Reshaping a nanobody against a bacterial IS200-like transposase domain

A surface that mixes oily and charged side chains poses an awkward problem: a binder must bury the former without stranding the latter away from water. The site on this bacterial transposase IS200-like domain-containing protein was such a surface, with a helix bearing leucines and acidic residues next to short strands and polar loops. All structures and binding effects described here were computed, and none was measured.

Target sequence: MSHTYAQNMIHVVFSTKDRRKSISLEFQPKMWAYSAAICKKQGIFVHAVGGMEDHVHFLIQVPPTMALAKAVLAIKSNSSRWANEEGHTFAWQQGCAPFSVSASIVPAVVRYIRDQKAHHRKMSFDEEFLVLLKKHGIEFDPNFVFG

Starting nanobody: QVQLVESGGGLVQAGDSLRLSCAASGRASGYPLMGWFRQALGKEREFVAVIALSSDVAYYTDSVKGRFTISRDNAKNTVYLQMNSLKPEDTAVYYCARGRVDPRYSISSEETYPYWGQGTQVTVSS

The predicted pose of the binder on its target:
């Protein structure tokens, strides 16, 4: 096969356990950088990672041979363990919200994820989540559980 | 404690409009979603609509899109459900609910909403 143009572009959102503000402003760059490194090691291409003190956004490209659940599990389990080893009291909330992303809107989603601090000066996570639901018009699976 | 009090239910004719109100009291700053569910006789309770209390952003079940509008009054801590073009199949007990995003559950799932009102009956006759 000369070329396979199969892409699973997913905007994934998940939160800290109980919506605790466990990702301090000082810790965020390290958490985002470490999470990106986890993705690279696992063969998951990360277009963007960003978030706030109580939630995170990823735009990732999951290989066709890898289940999304496996990708998210790898990110969550490794980042949680590392954060605790670094002296933070940290856990992710079970579950995630995946949103399929077409190639044509990737640059806009990347910008959105990189500008999270600006967005959340005026918008709560709950409001942001309803906006995402409206934009995508999709039901996501609430039983998508990762430890 | 959060208290939710519904009002505005009643008996109307098909094609009529009705406006439900849900007044919230108590401190609930961590629960910025308010919504409506309904339960018809012999059926499971189903999601109708939800609004973020800080904005006009709302989400609706398909069967009410274009007919029902959820809105809020910031000064009164009250959420409204304007129900237009009512049909007999809209007959149900309507419940106000309050919650917050939890990635374990769908926004349309009862588990998202730990706080509930007692319900108000809407009956639409043909």
């Amino acid at each position: 096969m000369s070329h396979t143009y199969a892409q699973n572009m997913i905007h994934v959102v998940f939160s800290t356990k109980d919506r605790r503000k466990s990702i301090s402003l000082e810790f965020q760059p390290k958490m985002w950088a470490y999470s990106a490194a986890i993705c690279k090691k696992q063969g998951i291409f990360v277009h963007a990672v960003g978030g706030m003190e109580d939630h995170v956004h990823f735009l990732i490209q999951v290989p066709p041979t890898m289940a999304l659940a496996k990708a998210v599990l790898a990110i969550k389990s490794n980042s949680s363990r590392w954060a605790n080893e670094e002296g933070h009291t940290f856990a992710w909330q079970q579950g995630c919200a995946p949103f399929s992303v077409s190639a044509s809107i990737v640059p806009a989603v990347v910008r959105y994820i990189r500008d999270q601090k600006a967005h959340h000066r005026k918008m709560s996570f709950d409001e942001e989540f309803l906006v995402l639901l409206k934009k995508h018009g999709i039901e996501f699976d609430p039983n998508f559980v990762f430890g | 404690q959060v208290q939710l009090v519904e009002s505005g239910g009643g008996l109307v004719q098909a094609g009529d409009s009705l406006r439900l109100s849900c007044a919230a009291s108590g401190r609930a700053s961590g629960y910025p979603l308010m919504g409506w569910f309904r339960q018809a006789l012999g059926k499971e309770r189903e999601f109708v609509a939800v609004i973020a209390l800080s904005s006009d952003v709302a989400y609706y079940t398909d069967s009410v899109k274009g007919r029902f509008t959820i809105s809020r009054d910031n000064a009164k801590n009250t959420v409204y459900l304007q129900m237009n073009s009512l049909k007999p199949e809209d007959t149900a007990v309507y419940y106000c609910a309050r919650g917050r995003v939890d990635p374990r559950y769908s926004i349309s799932s009862e588990e998202t909403y730990p706080y509930w009102g007692q319900g108000t009956q809407v009956t639409v006759s043909s």

Numbering runs sequentially along each chain, without an antibody scheme. The nanobody's binding loops, CDR1 to CDR3, all met the target helix, and CDR3 also reached a strand and nearby loops. Each candidate carried swaps in the parent sequence, meaning the best binder up to that point.

Candidate 1. What Ser54→Asn and Val101→Pro did, basically, was cut predicted binding sharply. No reliable pose emerged. In CDR2, Ser54 had hydrogen-bonded to target Glu127. In CDR3, Val101 had nestled against target Phe125, Asp126 and Phe129, with its backbone bonding to target Arg19 and Asp126. Proline lacks a backbone NH and may have disrupted that arrangement, though neither swap was tested alone.

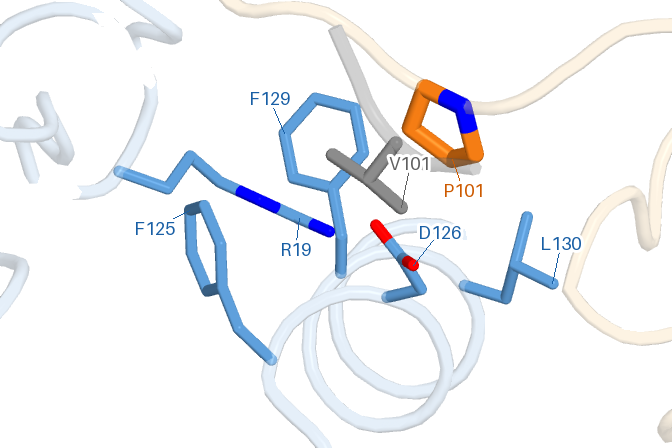
Val101→Pro near target Arg19, Phe125, Asp126 and Phe129, with the old side chain gray, the new one orange and target residues blue. The close-ups each come from a single predicted structure, whose polar contacts are dashed; the discussion ignores those that don't recur across predictions.

Candidate 2. Versus the parent sequence, the CDR1 swaps Ala28→Ser, Gly30→Ser and Pro32→Tyr gave far worse predicted binding, with no settled placement. Of these positions, only Pro32 had a steady contact, with target Asp126. Glycine and proline both influence backbone shape, so replacing them may have remodelled the loop.

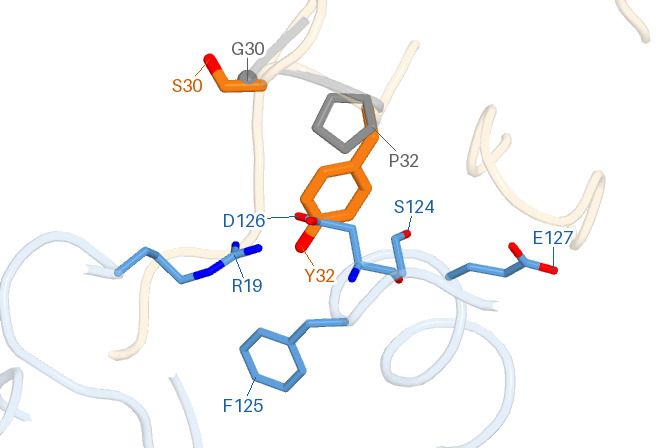
Pro32→Tyr and Gly30→Ser, overlaid on the parent's pose, near target Phe125, Asp126 and Glu127.

Candidate 3. Computationally, the binder carrying Tyr59→Met and Ser108→Thr bound more favorably than the parent sequence, and replaced it. In CDR2, Tyr59 had rested on target Leu133, whereas methionine also reached Leu130 and Lys134. Its flexible, nonpolar chain plausibly followed the helix better than a rigid ring. Thr108, in CDR3, only grazed target Phe140. New backbone hydrogen bonds also joined binder Ala58 to target Lys134 and binder Arg104 to target Gln94.

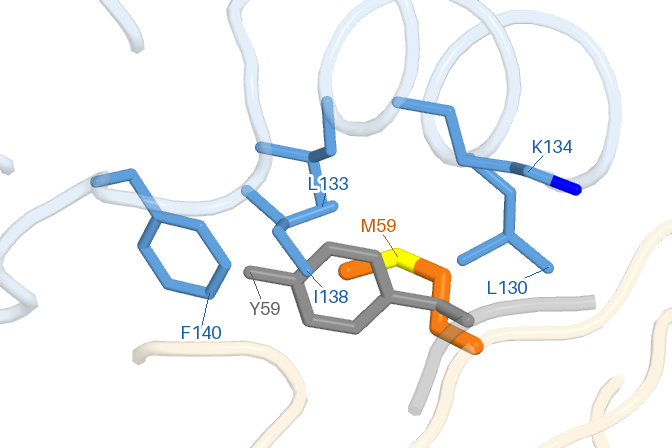
Tyr59→Met beside target Leu130, Leu133 and Lys134.

Candidate 4. My guess from the modelling was that Ser106→Asp, Thr108→Ser and Tyr113→Trp together greatly weakened binding. The complex could not be placed with confidence. Within CDR3, Ser106 and Thr108 had merely brushed target Phe140, and Tyr113 had no lasting contact, so the old contacts did not explain the drop.

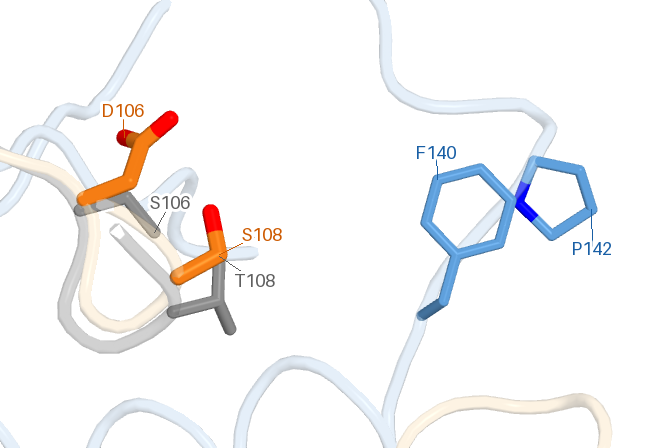
Ser106→Asp and Thr108→Ser near target Phe140 and Pro142.

Candidate 5. For Leu33→Asn, Val57→Tyr and Pro103→Ser, the model expected binding to fall steeply, and it found no dependable pose. Leu33 in CDR1 and Val57 in CDR2 had both covered target Leu130, while Pro103 in CDR3 lay against target Ser15, Gln93 and Gly95. Each swap added a polar group, possibly spoiling the cover over a hydrophobic surface.

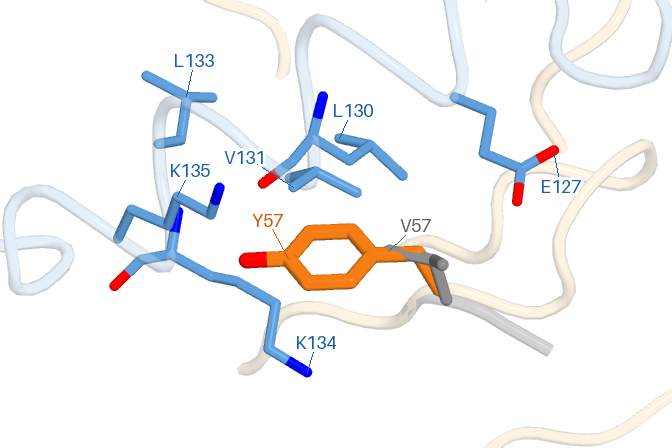
Val57→Tyr, overlaid on the parent's pose, near target Glu127, Leu130 and Val131.

Candidate 6. What Pro32→Leu, Val57→Lys and Arg104→Lys did was lower predicted binding drastically, leaving the pose uncertain. Pro32 again gave up its place at target Asp126, and lysine brought a charge where Val57 had touched target Leu130 and Val131. Arg104 had lain along target Gln93 and Gln94. Burying a charge is costly, making position 57 a reasonable but unproven suspect.

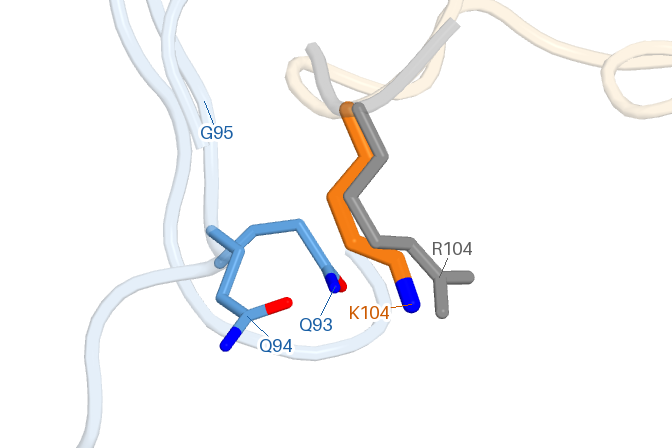
Arg104→Lys, overlaid on the parent's pose, beside target Gln93, Gln94 and Gly95.

Candidate 7. Versus the parent sequence, Val50→Asp, Val57→Leu and Val101→Ile were predicted to bind much worse, with no convincing complex. All of these valines had leaned on the target helix. Leucine and isoleucine added only modest bulk, but aspartate put a carboxylate where Val50, in CDR2, had met target Leu130. That seemed the likeliest mismatch.

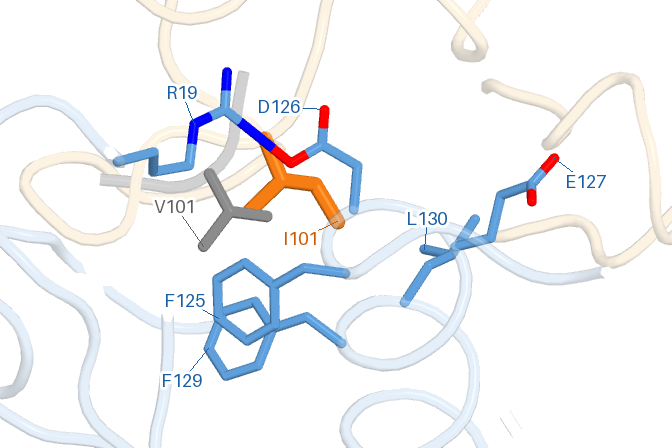
Val101→Ile among target Arg19, Phe125, Asp126 and Phe129.

Candidate 8. Computationally, the binder carrying Ser55→Asp, Asp102→Leu and Ser106→Ala compared very poorly with the parent sequence and had no trustworthy pose. Ser55, in CDR2, had hydrogen-bonded to target Glu127, which an aspartate might repel. In CDR3, Asp102 and Ser106 had only skimmed target Gln93 and Phe140, respectively.

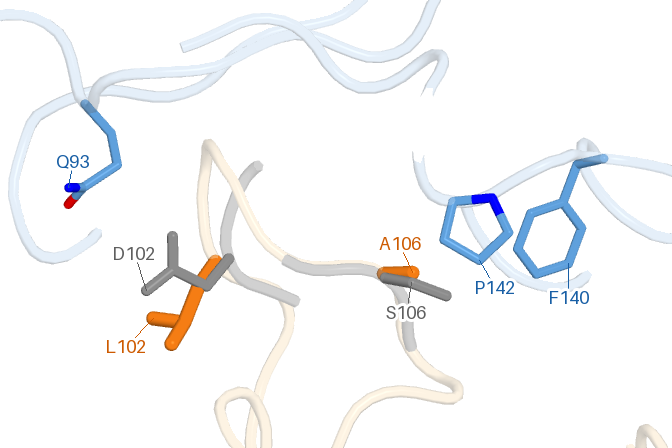
Ser106→Ala and Asp102→Leu, overlaid on the parent's pose, near target Gln93, Phe140 and Pro142.

Candidate 9. My guess from the prediction was that Arg100→Tyr and Ser106→Tyr weakened binding severely. No pose stood out. Arg100, in CDR3, had hydrogen-bonded to the backbone of target Asp18 and lain against target Arg19, and tyrosine probably could not copy that long polar reach. The other new ring may have crowded the area near target Phe140.

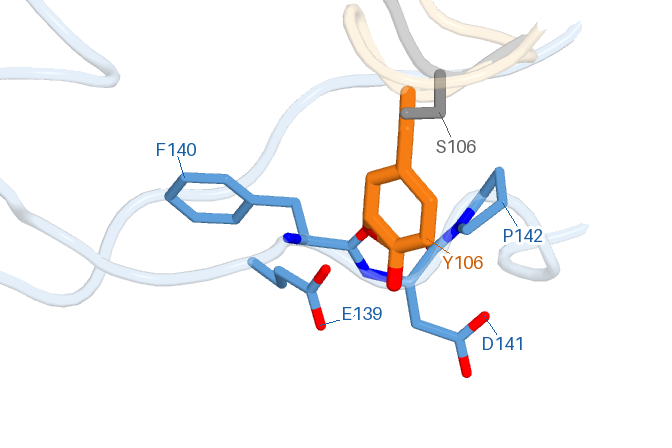
Ser106→Tyr near target Glu139, Phe140, Asp141 and Pro142.

Candidate 10. For Val57→Tyr, Ala58→Leu and Tyr105→Phe, the model expected a large fall in binding and left the placement unresolved. Val57 had fitted against the target helix, and Ala58 had bonded through its backbone to target Lys134, so larger side chains may have displaced this stretch of CDR2. Tyr105, in CDR3, had no persistent contact.

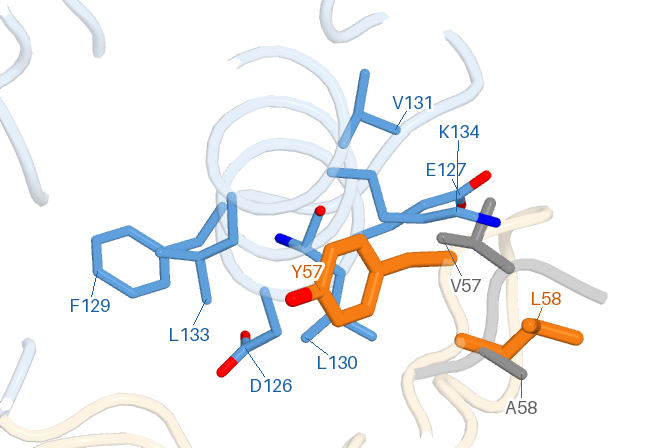
Val57→Tyr and Ala58→Leu, overlaid on the parent's pose, along target Leu130, Val131 and Lys134.

Candidate 11. What Ser54→Gly and Arg100→His did, basically, was reduce predicted binding. Gly54 still bonded to target Glu127, now through its backbone, but binder Ser55 lost its bond to that residue. His100 only grazed target Arg19 and Asp126, and the bond to target Asp18 disappeared. Histidine was probably too short to stand in for arginine.

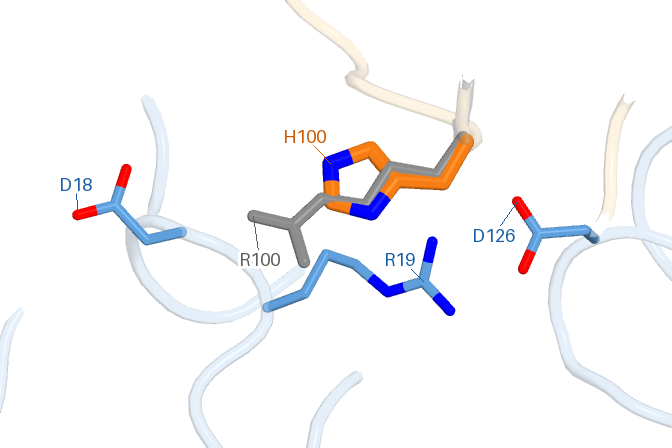
Arg100→His near target Asp18, Arg19 and Asp126.

Candidate 12. Versus the parent sequence, Ser55→Lys and Ser106→Trp gave far weaker predicted binding and no credible pose. Lysine might seem a natural partner for target Glu127, but both charges had now fared badly in place of Ser55, hinting that small size mattered. Tryptophan's bulk near target Phe140 could equally have been responsible.

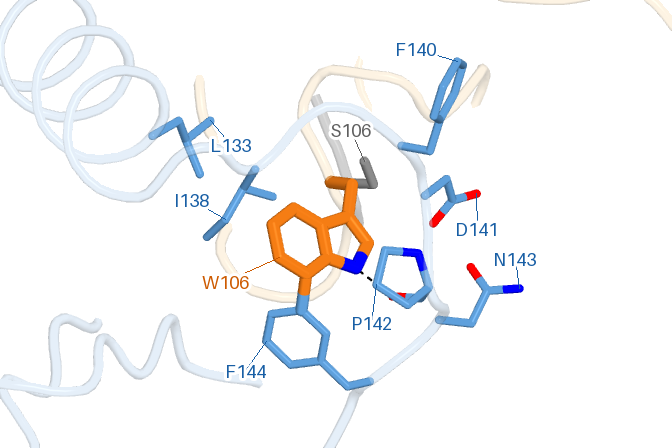
Ser106→Trp near target Leu133, Phe140, Pro142 and Phe144.

Candidate 13. Computationally, the binder carrying Ala58→Gln, Met59→Phe and Val101→Trp bound much less favorably than the parent sequence, without a well-defined pose. Every swap added bulk or rigidity along the target helix: Ala58 and Met59 had met target Lys134, and Val101 had sat against target Phe125 and Phe129. Overcrowding was a plausible cause.

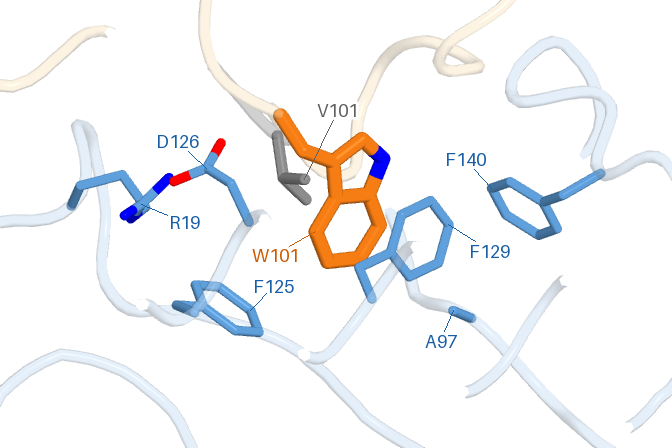
Val101→Trp among target Arg19, Phe125, Asp126 and Phe129.

Candidate 14. My guess from the computation was that Ala58→Gln and Arg100→Glu greatly weakened binding. The placement was again unreliable. Glutamate could not donate the hydrogen bond that Arg100 had given to target Asp18, and it brought negative charge toward that acidic residue. Gln58 may also have disturbed the backbone bond to target Lys134.

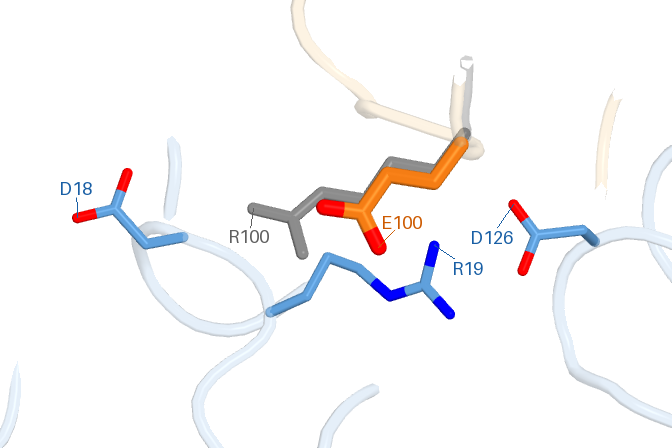
Arg100→Glu, overlaid on the parent's pose, near target Asp18, Arg19 and Asp126.

Candidate 15. For Pro103→Leu and Ser106→Asp, the model expected binding to rise, and this became the parent sequence. Proline had touched target Ser15, Gln93 and Gly95, while leucine reached target Phe14, Gly95, Cys96 and Phe129, suggesting better hydrophobic burial. Asp106 only brushed target Phe140 and Phe144. Binder Asp102 gained a hydrogen bond to target Gln93, and Ser54 gained a backbone bond to target Glu127. Binder Ser55 lost its bond there, and Met59 slipped off target Lys134.

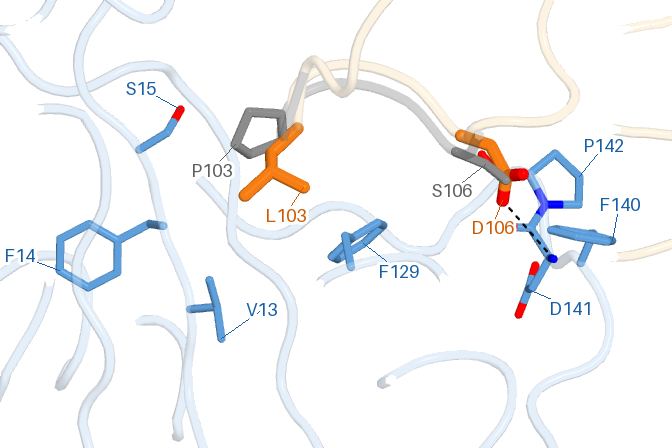
Pro103→Leu and Ser106→Asp with target Phe14, Phe129 and Phe140.

Candidate 16. What Thr108→Ser, Thr112→Ala and Tyr113→Trp did was boost predicted binding, and all were carried forward. Ser108 rested on target Phe140, as threonine had by then, while positions 112 and 113 stayed out of steady contact. Binder Asp106 settled onto target Phe140 and Ser109 onto target Pro142, though Leu103 left target Cys96. The benefit may have come indirectly, through CDR3's shape. Every swap from candidate 4 was now present, joined by Leu103 and Ala112, so their predicted effect depended on context.

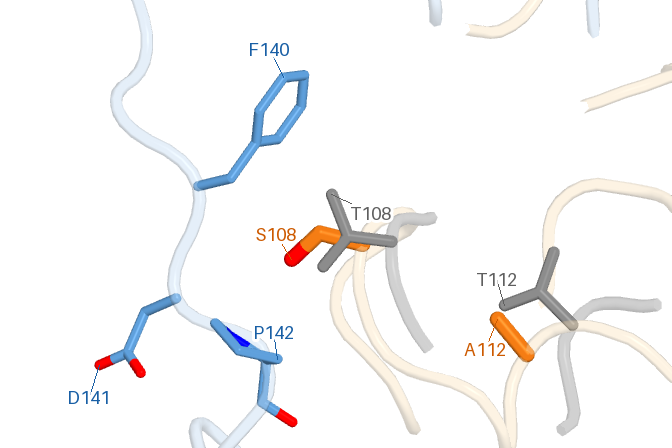
Thr108→Ser and Thr112→Ala, shown with target Phe140, Asp141 and Pro142.

Candidate 17. Versus the parent sequence, Met59→Tyr, Leu103→Phe and Asp106→Ser were predicted to bind worse. Phe103 spread beyond leucine's contacts to target Val13, Ser15, Ala97 and Phe125, among others. However, Tyr59 missed target Phe140, which methionine had come to reach, and Ser106 lacked aspartate's hydrogen bond to the backbone of target Asp141. Binder Ala58 also lost its bond to target Lys134, and Ser109 left target Pro142. These losses apparently outweighed anything the larger ring offered.

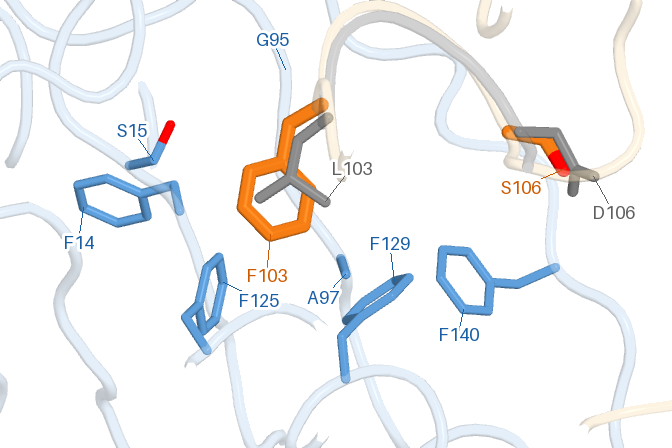
Leu103→Phe and Asp106→Ser with target Phe14, Phe125, Phe129 and Phe140.

Candidate 16 was the best overall, with a confidently modelled interface and far better predicted binding than the start. It carried Tyr59→Met, Pro103→Leu, Ser106→Asp, Thr112→Ala and Tyr113→Trp, with position 108 back at serine.

Final nanobody: QVQLVESGGGLVQAGDSLRLSCAASGRASGYPLMGWFRQALGKEREFVAVIALSSDVAMYTDSVKGRFTISRDNAKNTVYLQMNSLKPEDTAVYYCARGRVDLRYDISSEEAWPYWGQGTQVTVSS

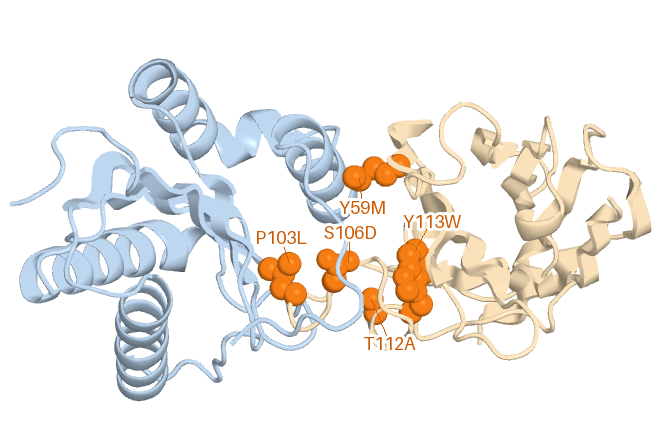
The whole final complex, with the target pale blue, the binder pale orange and side chains that differ from the start as orange spheres.

For this target, the predictions favored compact nonpolar side chains on the helix: binder Leu33, Val50 and Val57 around target Leu130, Pro32 at target Asp126, and Val101 against target Phe125 and Phe129. They also favored flexible Met59 across target Leu133, Lys134 and Phe140, and Leu103 against target Phe14 and Phe129.

Around that core, the preferred polar groups were small serines at binder positions 54 and 55 beside target Glu127, long Arg100 reaching target Asp18, and Asp106 bonding to target Asp141. Backbone bonds from binder Ala58, Val101 and Arg104 completed the fit.

The predictions argued against charge facing target Leu130, replacing binder Arg100, and added bulk at binder positions 57, 58 and 101. Because swaps always came in groups, these preferences remain inferences about any single position.